Interviewer: The nanobody covers a surface of strands and neighbouring loops on a pre-peptidase C-terminal domain-containing protein from Cystobacterineae. Both chains are numbered sequentially, without an antibody scheme.

The target is: MQSRMWMSAMVVLVSACGGEVTQEELELGSLKQRLELFQYNATETNTASNTNSATQPIELGVNETVMIGTCGLNGAASDPTNNNVVRLKNPAGVEVTSWGVFSSGCTSFSRVSYTAPAAGVYSIWAGCSSSQSCSGTVSVSKRKGQVTYSALNTNGALLNTYNKQYFFDGGDVIRVSTCTNSSYGASVTSGDTFLRLFKQTSTSTGYTEVALSDNAAGCGTASELTYLVPSAGYYQIRAGCAGNSSCNATFVVYKE

The starting nanobody is: EVQLVESGGGLVQAGGSLRLSCAASGFTISGYVATWYRQAPGKEREWVAAISILDRTFYADSVKGRFTISRDNSKNTVYLQMNSLKPEDTAVYYCNVWGASYSGRTENYWGQGTQVTVSS

A model of the two together, with the target as the first chain:
């Protein structure tokens, strides 16, 4: 029991040397931390396409959806002047990059969205536009759920909501969103959404609200929240609509 | 000097088994992804199996259930156990060991390959 709880994110000092991961059990924690966030400096990467690029393995499961980027994700950081570029390659070395929806203030190639058709070790490639030098922090956000719902008379998502819960560990960041612009797989087909997030208390029926979103910036009538998890447990999304209106939408849940 | 040396290839009858080894020297494999590829004459190189830095294993559909990748960090060696071999498995098998790379520094090593021939 203690060893599984101590399978903390062993910091994979996945450095240019690539190898000083401590002994076998601790490798897991170090790699896990690197898969969620890594910093890079690069020059002359030809849009993250050559050996000057920073590279990082990422493990994906069958049908696992991920957002990877230097912008618009928790912990991501863009170069203050020059354009970051992120690419993704599959286990066979074939590029599978899909530059998708961009958050406000993000440049075109700074984020990849992808759903893996097969499990394997994929490769993140990070660099800069053309001959530029740049720095950045690449963040990885993995989707835990995608749920389509309809609701009516929710009093701002206080009642008559669609409820779904997921387990998170302390230190995780939850993203819940109906916003197509910022969260891959989210959408609003009609109406004005409202999202609330609750923490399950020590009893299986008790809940405490920890976050909400009516309208998110750059998202129109869609909703988006992020929440830093202070302690492990079940977190319940309650999805509804603004006031007592009706709405139809798909919310997504990411761990960032 | 960094080296990867594959061994364990050979001729085997269909339905038989072989175990390939990929021994590393000059670096420690525990910090890297290890991958097996294969290439038959006139075909493109094909991904076969991988073991992640977290020791999770992954397989191409064509070998699932028949092949097992593993590593023994005390021997600094990666293995590919190949069971229920078919003539279609005939190829040169290559071991690739790789990790994070920065600013032109490459942590990507290949062995020379070992021939596997499966006869009918």
């Amino acid at each position: 029991m203690q060893s599984r709880m101590w399978m903390s994110a062993m910091v994979v000092l996945v450095s240019a040397c690539g190898g000083e991961v401590t002994q076998e059990e601790l490798e897991l924690g170090s790699l896990k931390q690197r898969l969620e966030l890594f910093q890079y400096n690069a020059t002359e990467t030809n849009t993250a396409s050559n050996t000057n690029s920073a590279t990082q393995p990422i493990e994906l499961g069958v049908n696992e959806t991920v957002m990877i980027g230097t912008c618009g994700l928790n912990g991501a950081a863009s170069d203050p002047t020059n354009n970051n570029v992120v690419r993704l390659k599959n286990p066979a070395g074939v590029e599978v990059t899909s530059w998708g929806v961009f958050s406000s203030g993000c440049t075109s190639f700074s984020r990849v969205s992808y759903t893996a058709p097969a499990a394997g070790v994929y490769s993140i490639w990070a660099g800069c536009s053309s001959s530029q030098s740049c720095s950045g922090t690449v963040s990885v956000s993995k989707r835990k759920g995608q749920v389509t719902y309809s609701a009516l008379n929710t009093n701002g998502a206080l009642l008559n909501t669609y409820n779904k819960q997921y387990f998170f560990d302390g230190g995780d960041v939850i993203r819940v969103s109906t916003c197509t612009n910022s969260s891959y797989g989210a959408s609003v087909t009609s109406g004005d959404t409202f999202l609330r997030l609750f923490k399950q208390t020590s009893t299986s029926t008790g809940y405490t609200e920890v976050a909400l979103s009516d309208n998110a910036a750059g998202c129109g009538t869609a909703s988006e929240l992020t929440y830093l998890v202070p302690s492990a447990g079940y977190y319940q999304i309650r999805a509804g609509c603004a006031g007592n209106s009706s709405c139809n939408a798909t919310f997504v849940v990411y761990k960032e | 000097e960094v080296q990867l040396v594959e061994s364990g290839g050979g001729l085997v009858q269909a339905g038989g088994s072989l175990r390939l080894s990929c021994a590393a020297s000059g670096f420690t494999i525990s910090g890297y992804v290890a991958t097996w590829y294969r290439q038959a004459p006139g075909k493109e190189r094909e991904w076969v199996a991988a073991i992640s830095i977290l020791d999770r294993t992954f397989y191409a559909d064509s070998v699932k259930g028949r092949f097992t990748i593993s590593r023994d960090n005390s021997k600094n060696t990666v293995y590919l156990q190949m069971n229920s071999l078919k003539p279609e498995d005939t190829a040169v098998y290559y071991c690739n060991v790789w990790g994070a790379s920065y600013s032109g520094r490459t942590e990507n090593y290949w062995g020379q390959g070992t021939q596997v021939t499966v006869s009918s």

What holds them together?

Designer: The structures and the changes in binding all come from a computational model, not from measurement. The binder's Val33 and Trp98 rest on the target's Pro57 and Val121, and framework Tyr37 and Trp47 meet target Pro91. In CDR2, Ser52, Arg56 and Phe58 surround target Glu59, while CDR3 makes backbone hydrogen bonds to target Thr51 and Thr55.

Interviewer: What happens with Ser101 to Asp and Arg105 to Met, in CDR3?

Designer: That variant is much less likely to bind, by the model. Ser101 hydrogen-bonds through its backbone to target Thr55, while Arg105 has no steady partner. The variant has no reliable placement, so neither replacement can be singled out.

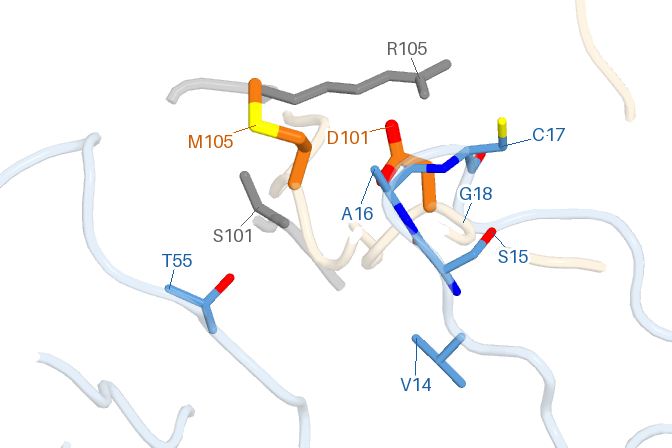
Ser101 to Asp and Arg105 to Met overlaid on the earlier pose near target Thr55, with old side chains gray, new ones orange and target residues blue. Dashes in these pictures mark polar contacts in a single prediction; only those that persist from model to model count as bonds in the text.

Interviewer: And Leu54 to Met and Arg56 to Phe in CDR2, with Glu107 to Met in CDR3?

Designer: It is expected to be a far weaker binder, with no dependable pose. Leu54 only grazes the target and Glu107 makes no lasting contact, but Arg56 forms a salt bridge with target Glu59. Phenylalanine cannot, which may contribute.

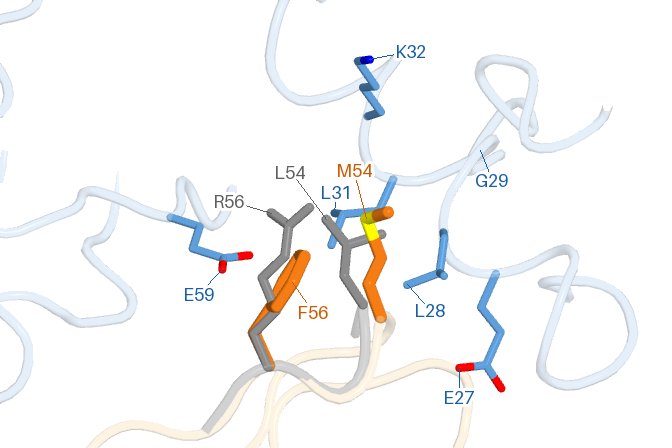
Leu54 to Met and Arg56 to Phe overlaid on the earlier pose, near target Leu28, Lys32 and Glu59.

Interviewer: What about Arg105 to Thr alone?

Designer: A stronger binder is expected, and it becomes the current lead. Unlike the unengaged arginine, threonine brushes target Thr51, Asn52 and Ser53. The pose also shifts: binder Tyr102 gains packing on target Phe38 and a backbone hydrogen bond with Asn41, and binder Thr106 settles against target Thr55. The benefit probably comes from this repositioning.

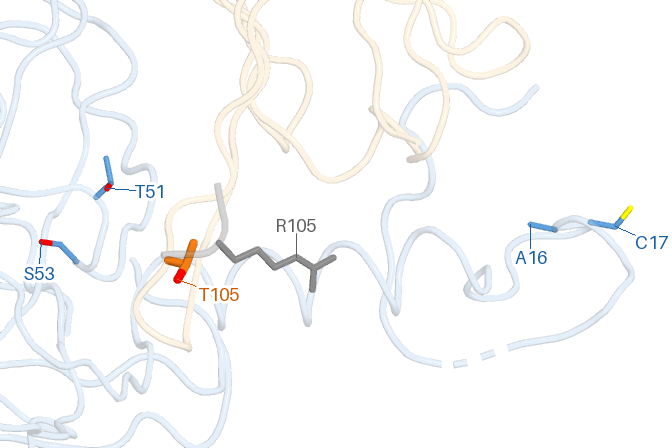
Arg105 to Thr, with target Thr51 and Ser53.

Interviewer: Next door, Thr106 to Gln?

Designer: By the model, binding is far less likely than for the current lead. Thr106 lies against target Thr55 and bonds backbone to backbone with Thr51. Glutamine could keep that bond, so the contacts don't explain why the pose becomes uncertain.

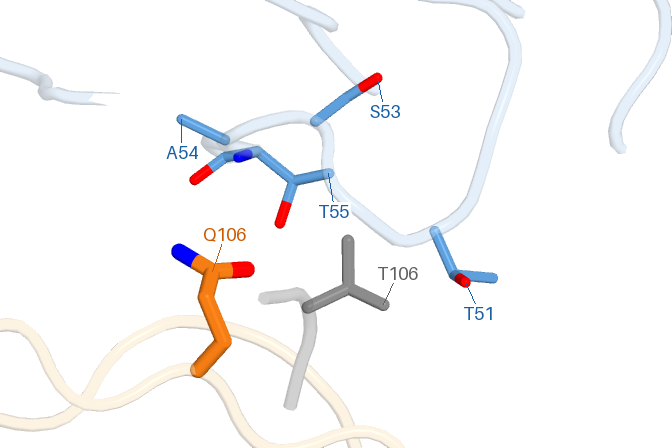
Thr106 to Gln overlaid on the earlier pose, beside target Thr51 and Thr55.

Interviewer: How about Arg56 to Tyr with Tyr102 to Arg?

Designer: The pair is expected to bind much more weakly, and has no clear placement. Tyr102 packs on target Phe38 and hydrogen-bonds to Asn41 and Gln56. Removing Arg56 takes a positive charge away from target Lys32 but sacrifices the Glu59 salt bridge, possibly a poor trade.

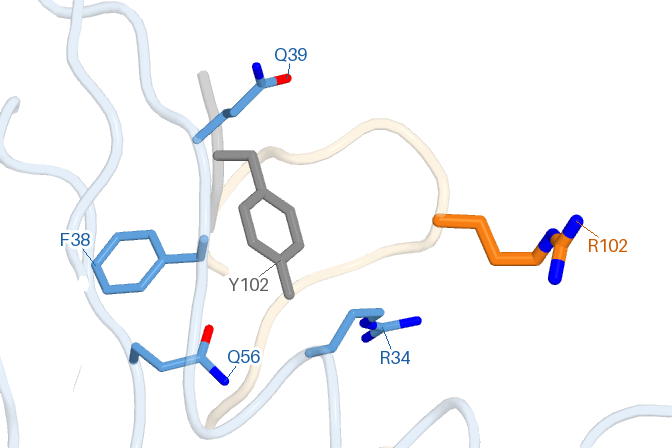
Tyr102 to Arg overlaid on the earlier pose, near target Phe38 and Gln56.

Interviewer: Take Ser52 to Asn, Leu54 to Phe and Gly104 to Trp.

Designer: This variant is far less likely to bind, by the model. In the current lead, Ser52 hydrogen-bonds to target Glu59, Leu54 meets the helical Leu28, Lys32 and Leu35, and Gly104 pairs with Asn41's backbone. All three replacements add bulk, so crowding is plausible, though no trustworthy pose shows it.

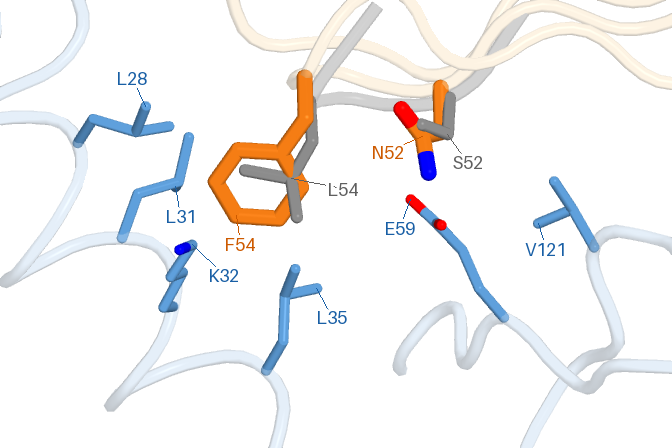
Leu54 to Phe and Ser52 to Asn overlaid on the earlier pose, near target Leu28, Leu35 and Glu59.

Interviewer: And Tyr102 to Trp by itself?

Designer: Expect a much weaker binder, without a settled pose. Tryptophan could in principle match tyrosine's packing on target Phe38 and its hydrogen bonds, so the contacts offer no clear cause.

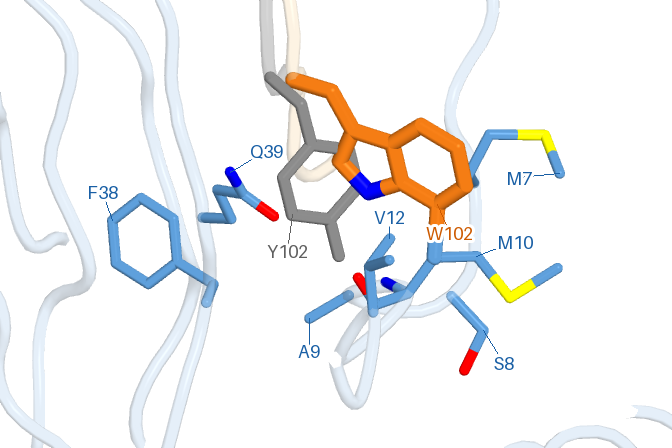
Tyr102 to Trp, with target Met7, Met10, Phe38 and Gln39.

Interviewer: What of Val33 to Thr in CDR1, with Ser52 to Asn and Arg56 to Tyr?

Designer: Binding becomes much less likely, by the model, and the placement is unresolved. Threonine puts a hydroxyl where valine meets the target's nonpolar Pro57 and Val121, while the other replacements alter two partners of Glu59. Any of them could be responsible.

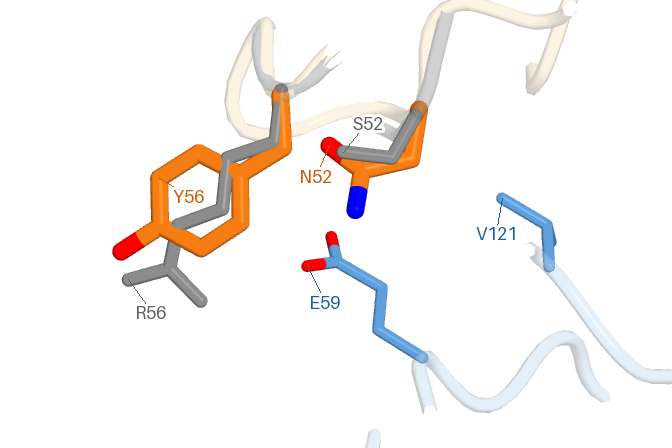
Arg56 to Tyr and Ser52 to Asn overlaid on the earlier pose, with target Glu59 and Val121.

Interviewer: Suppose Ala100 to Pro accompanies Tyr102 to Trp.

Designer: That is expected to be a stronger binder, and is now the current lead. Alanine only skims target Pro57, whereas proline packs against it. Trp102 keeps tyrosine's contacts and adds packing on target Gln56. Binder Ile53, Leu54 and Thr106 gain contact with target Pro57, Leu31 and Thr51, respectively. Since tryptophan alone fares poorly, proline makes the difference here, perhaps by stiffening CDR3.

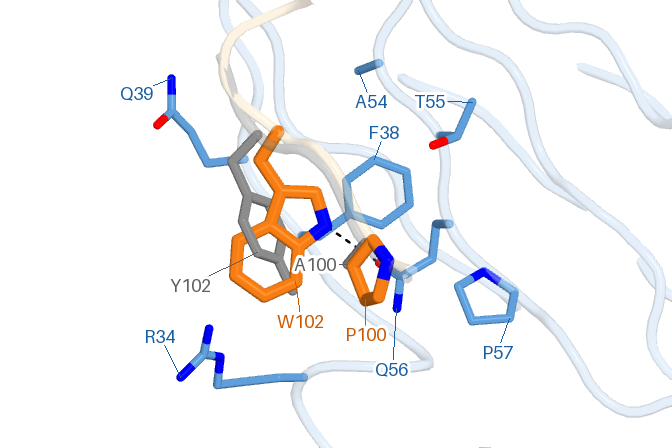
Tyr102 to Trp and Ala100 to Pro, with target Phe38, Gln56 and Pro57.

Interviewer: Then Trp102 to Thr?

Designer: The expected result is a weaker binder. Threonine keeps the backbone bond with target Asn41 but loses the packing on Phe38 and both contacts with Gln56. Binder Leu54 also loses target Lys32. Threonine seems too short to span this site.

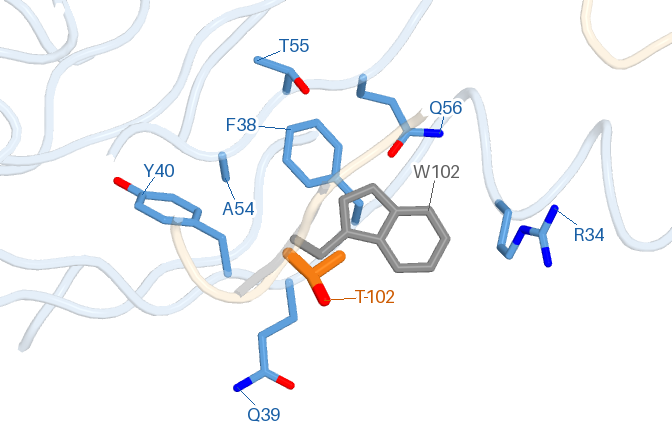
Trp102 to Thr, with target Phe38 and Gln56.

Interviewer: What does Pro100 to Asn do?

Designer: It leaves the nanobody far less likely to bind, by the model, with no credible pose. A flexible, polar residue replaces the ring resting on target Pro57, which suggests that proline's packing or rigidity matters.

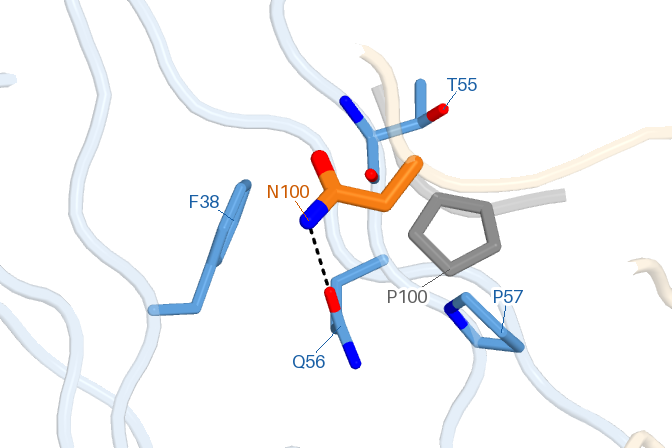
Pro100 to Asn, with target Thr55, Gln56 and Pro57.

Interviewer: Consider Ile53 to Ser, Arg56 to Tyr and Thr106 to Lys.

Designer: A far weaker binder is expected, and its position is uncertain. Serine shortens the side chain touching target Leu31 and Pro57, tyrosine cannot form the Glu59 salt bridge, and lysine brings charge to where threonine meets target Thr51, Thr55 and Trp125. Their effects can't be separated.

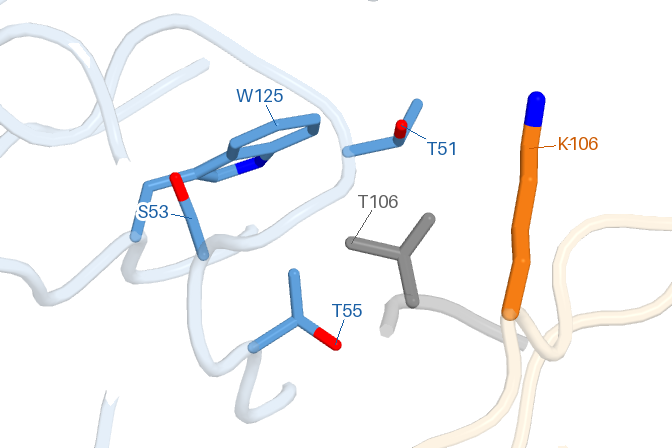
Thr106 to Lys overlaid on the earlier pose, near target Thr51, Thr55 and Trp125.

Interviewer: And Ser52 to Asn, Pro100 to Val and Thr106 to Gly?

Designer: By the model, this one is much less likely to bind, and no firm pose emerges. Asparagine may disturb serine's bond to target Glu59, valine lacks proline's ring beside Pro57, and glycine leaves no side chain against Thr55 and Trp125. CDR3 may also become too loose.

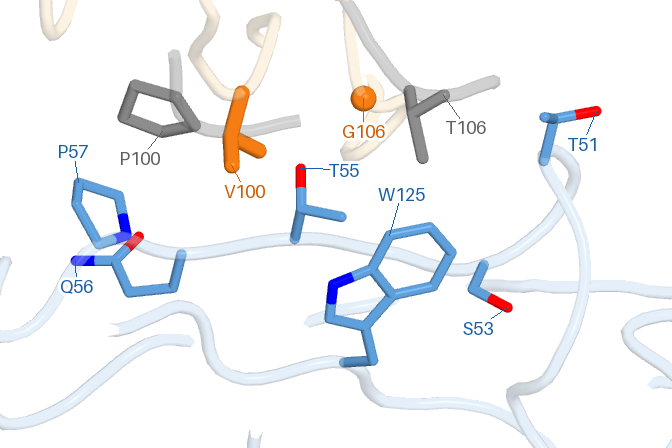
Thr106 to Gly and Pro100 to Val overlaid on the earlier pose, near target Thr55, Pro57 and Trp125.

Interviewer: How do Phe58 to Tyr, Trp102 to Arg and Thr106 to Gln fare?

Designer: Together they are expected to make a stronger binder, which becomes the current lead. Tyr58 keeps phenylalanine's packing and adds a hydrogen bond to target Glu59. Arg102 no longer packs on target Gln56 but still hydrogen-bonds to it and retains Phe38 and Asn41. Gln106 preserves threonine's contacts and adds a bond to target Ser53's backbone. The new bonds may outweigh the packing lost by binder Ile53 and Leu54, though no single replacement can be credited. Arg102 and Gln106 both appear in poor variants earlier, so context seems to matter.

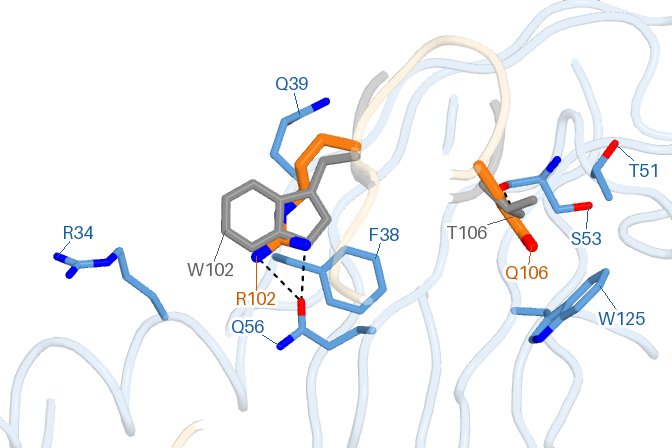
Trp102 to Arg and Thr106 to Gln, with target Phe38, Ser53, Gln56 and Trp125.

Interviewer: Which design is best overall?

Designer: That one, carrying Tyr58, Pro100, Arg102, Thr105 and Gln106. It has a confidently modelled interface and is expected to be a far stronger binder than the start.

Its sequence is: EVQLVESGGGLVQAGGSLRLSCAASGFTISGYVATWYRQAPGKEREWVAAISILDRTYYADSVKGRFTISRDNSKNTVYLQMNSLKPEDTAVYYCNVWGPSRSGTQENYWGQGTQVTVSS

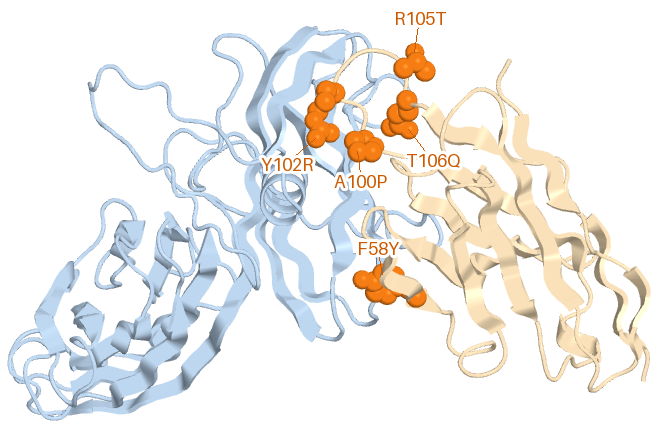
The final complex, with the target pale blue, the binder pale orange and side chains that differ from the start as orange spheres.

Interviewer: What does this target want from a binder?

Designer: The predictions favor nonpolar contact with target Pro57 and Val121, supplied by binder Val33, Trp98 and Pro100, with Tyr37 and Trp47 against target Pro91 and Leu54 against the helical leucines. Around target Glu59 they favor hydrogen-bond donors and positive charge: Ser52, Arg56 and Tyr58.

In CDR3, they favor backbone bonds to target Asn41, Thr51 and Thr55, and threonine over arginine at 105. Position 102 seems to need enough length to reach target Phe38 and Gln56, and 106 suits a neutral polar side chain against Thr55 and Trp125, although both depend on the rest of the binder.

The predictions argue against shortening 102 or giving up Pro100. Losing Arg56 or enlarging Ser52 also looks best avoided, though those replacements appear only in combinations.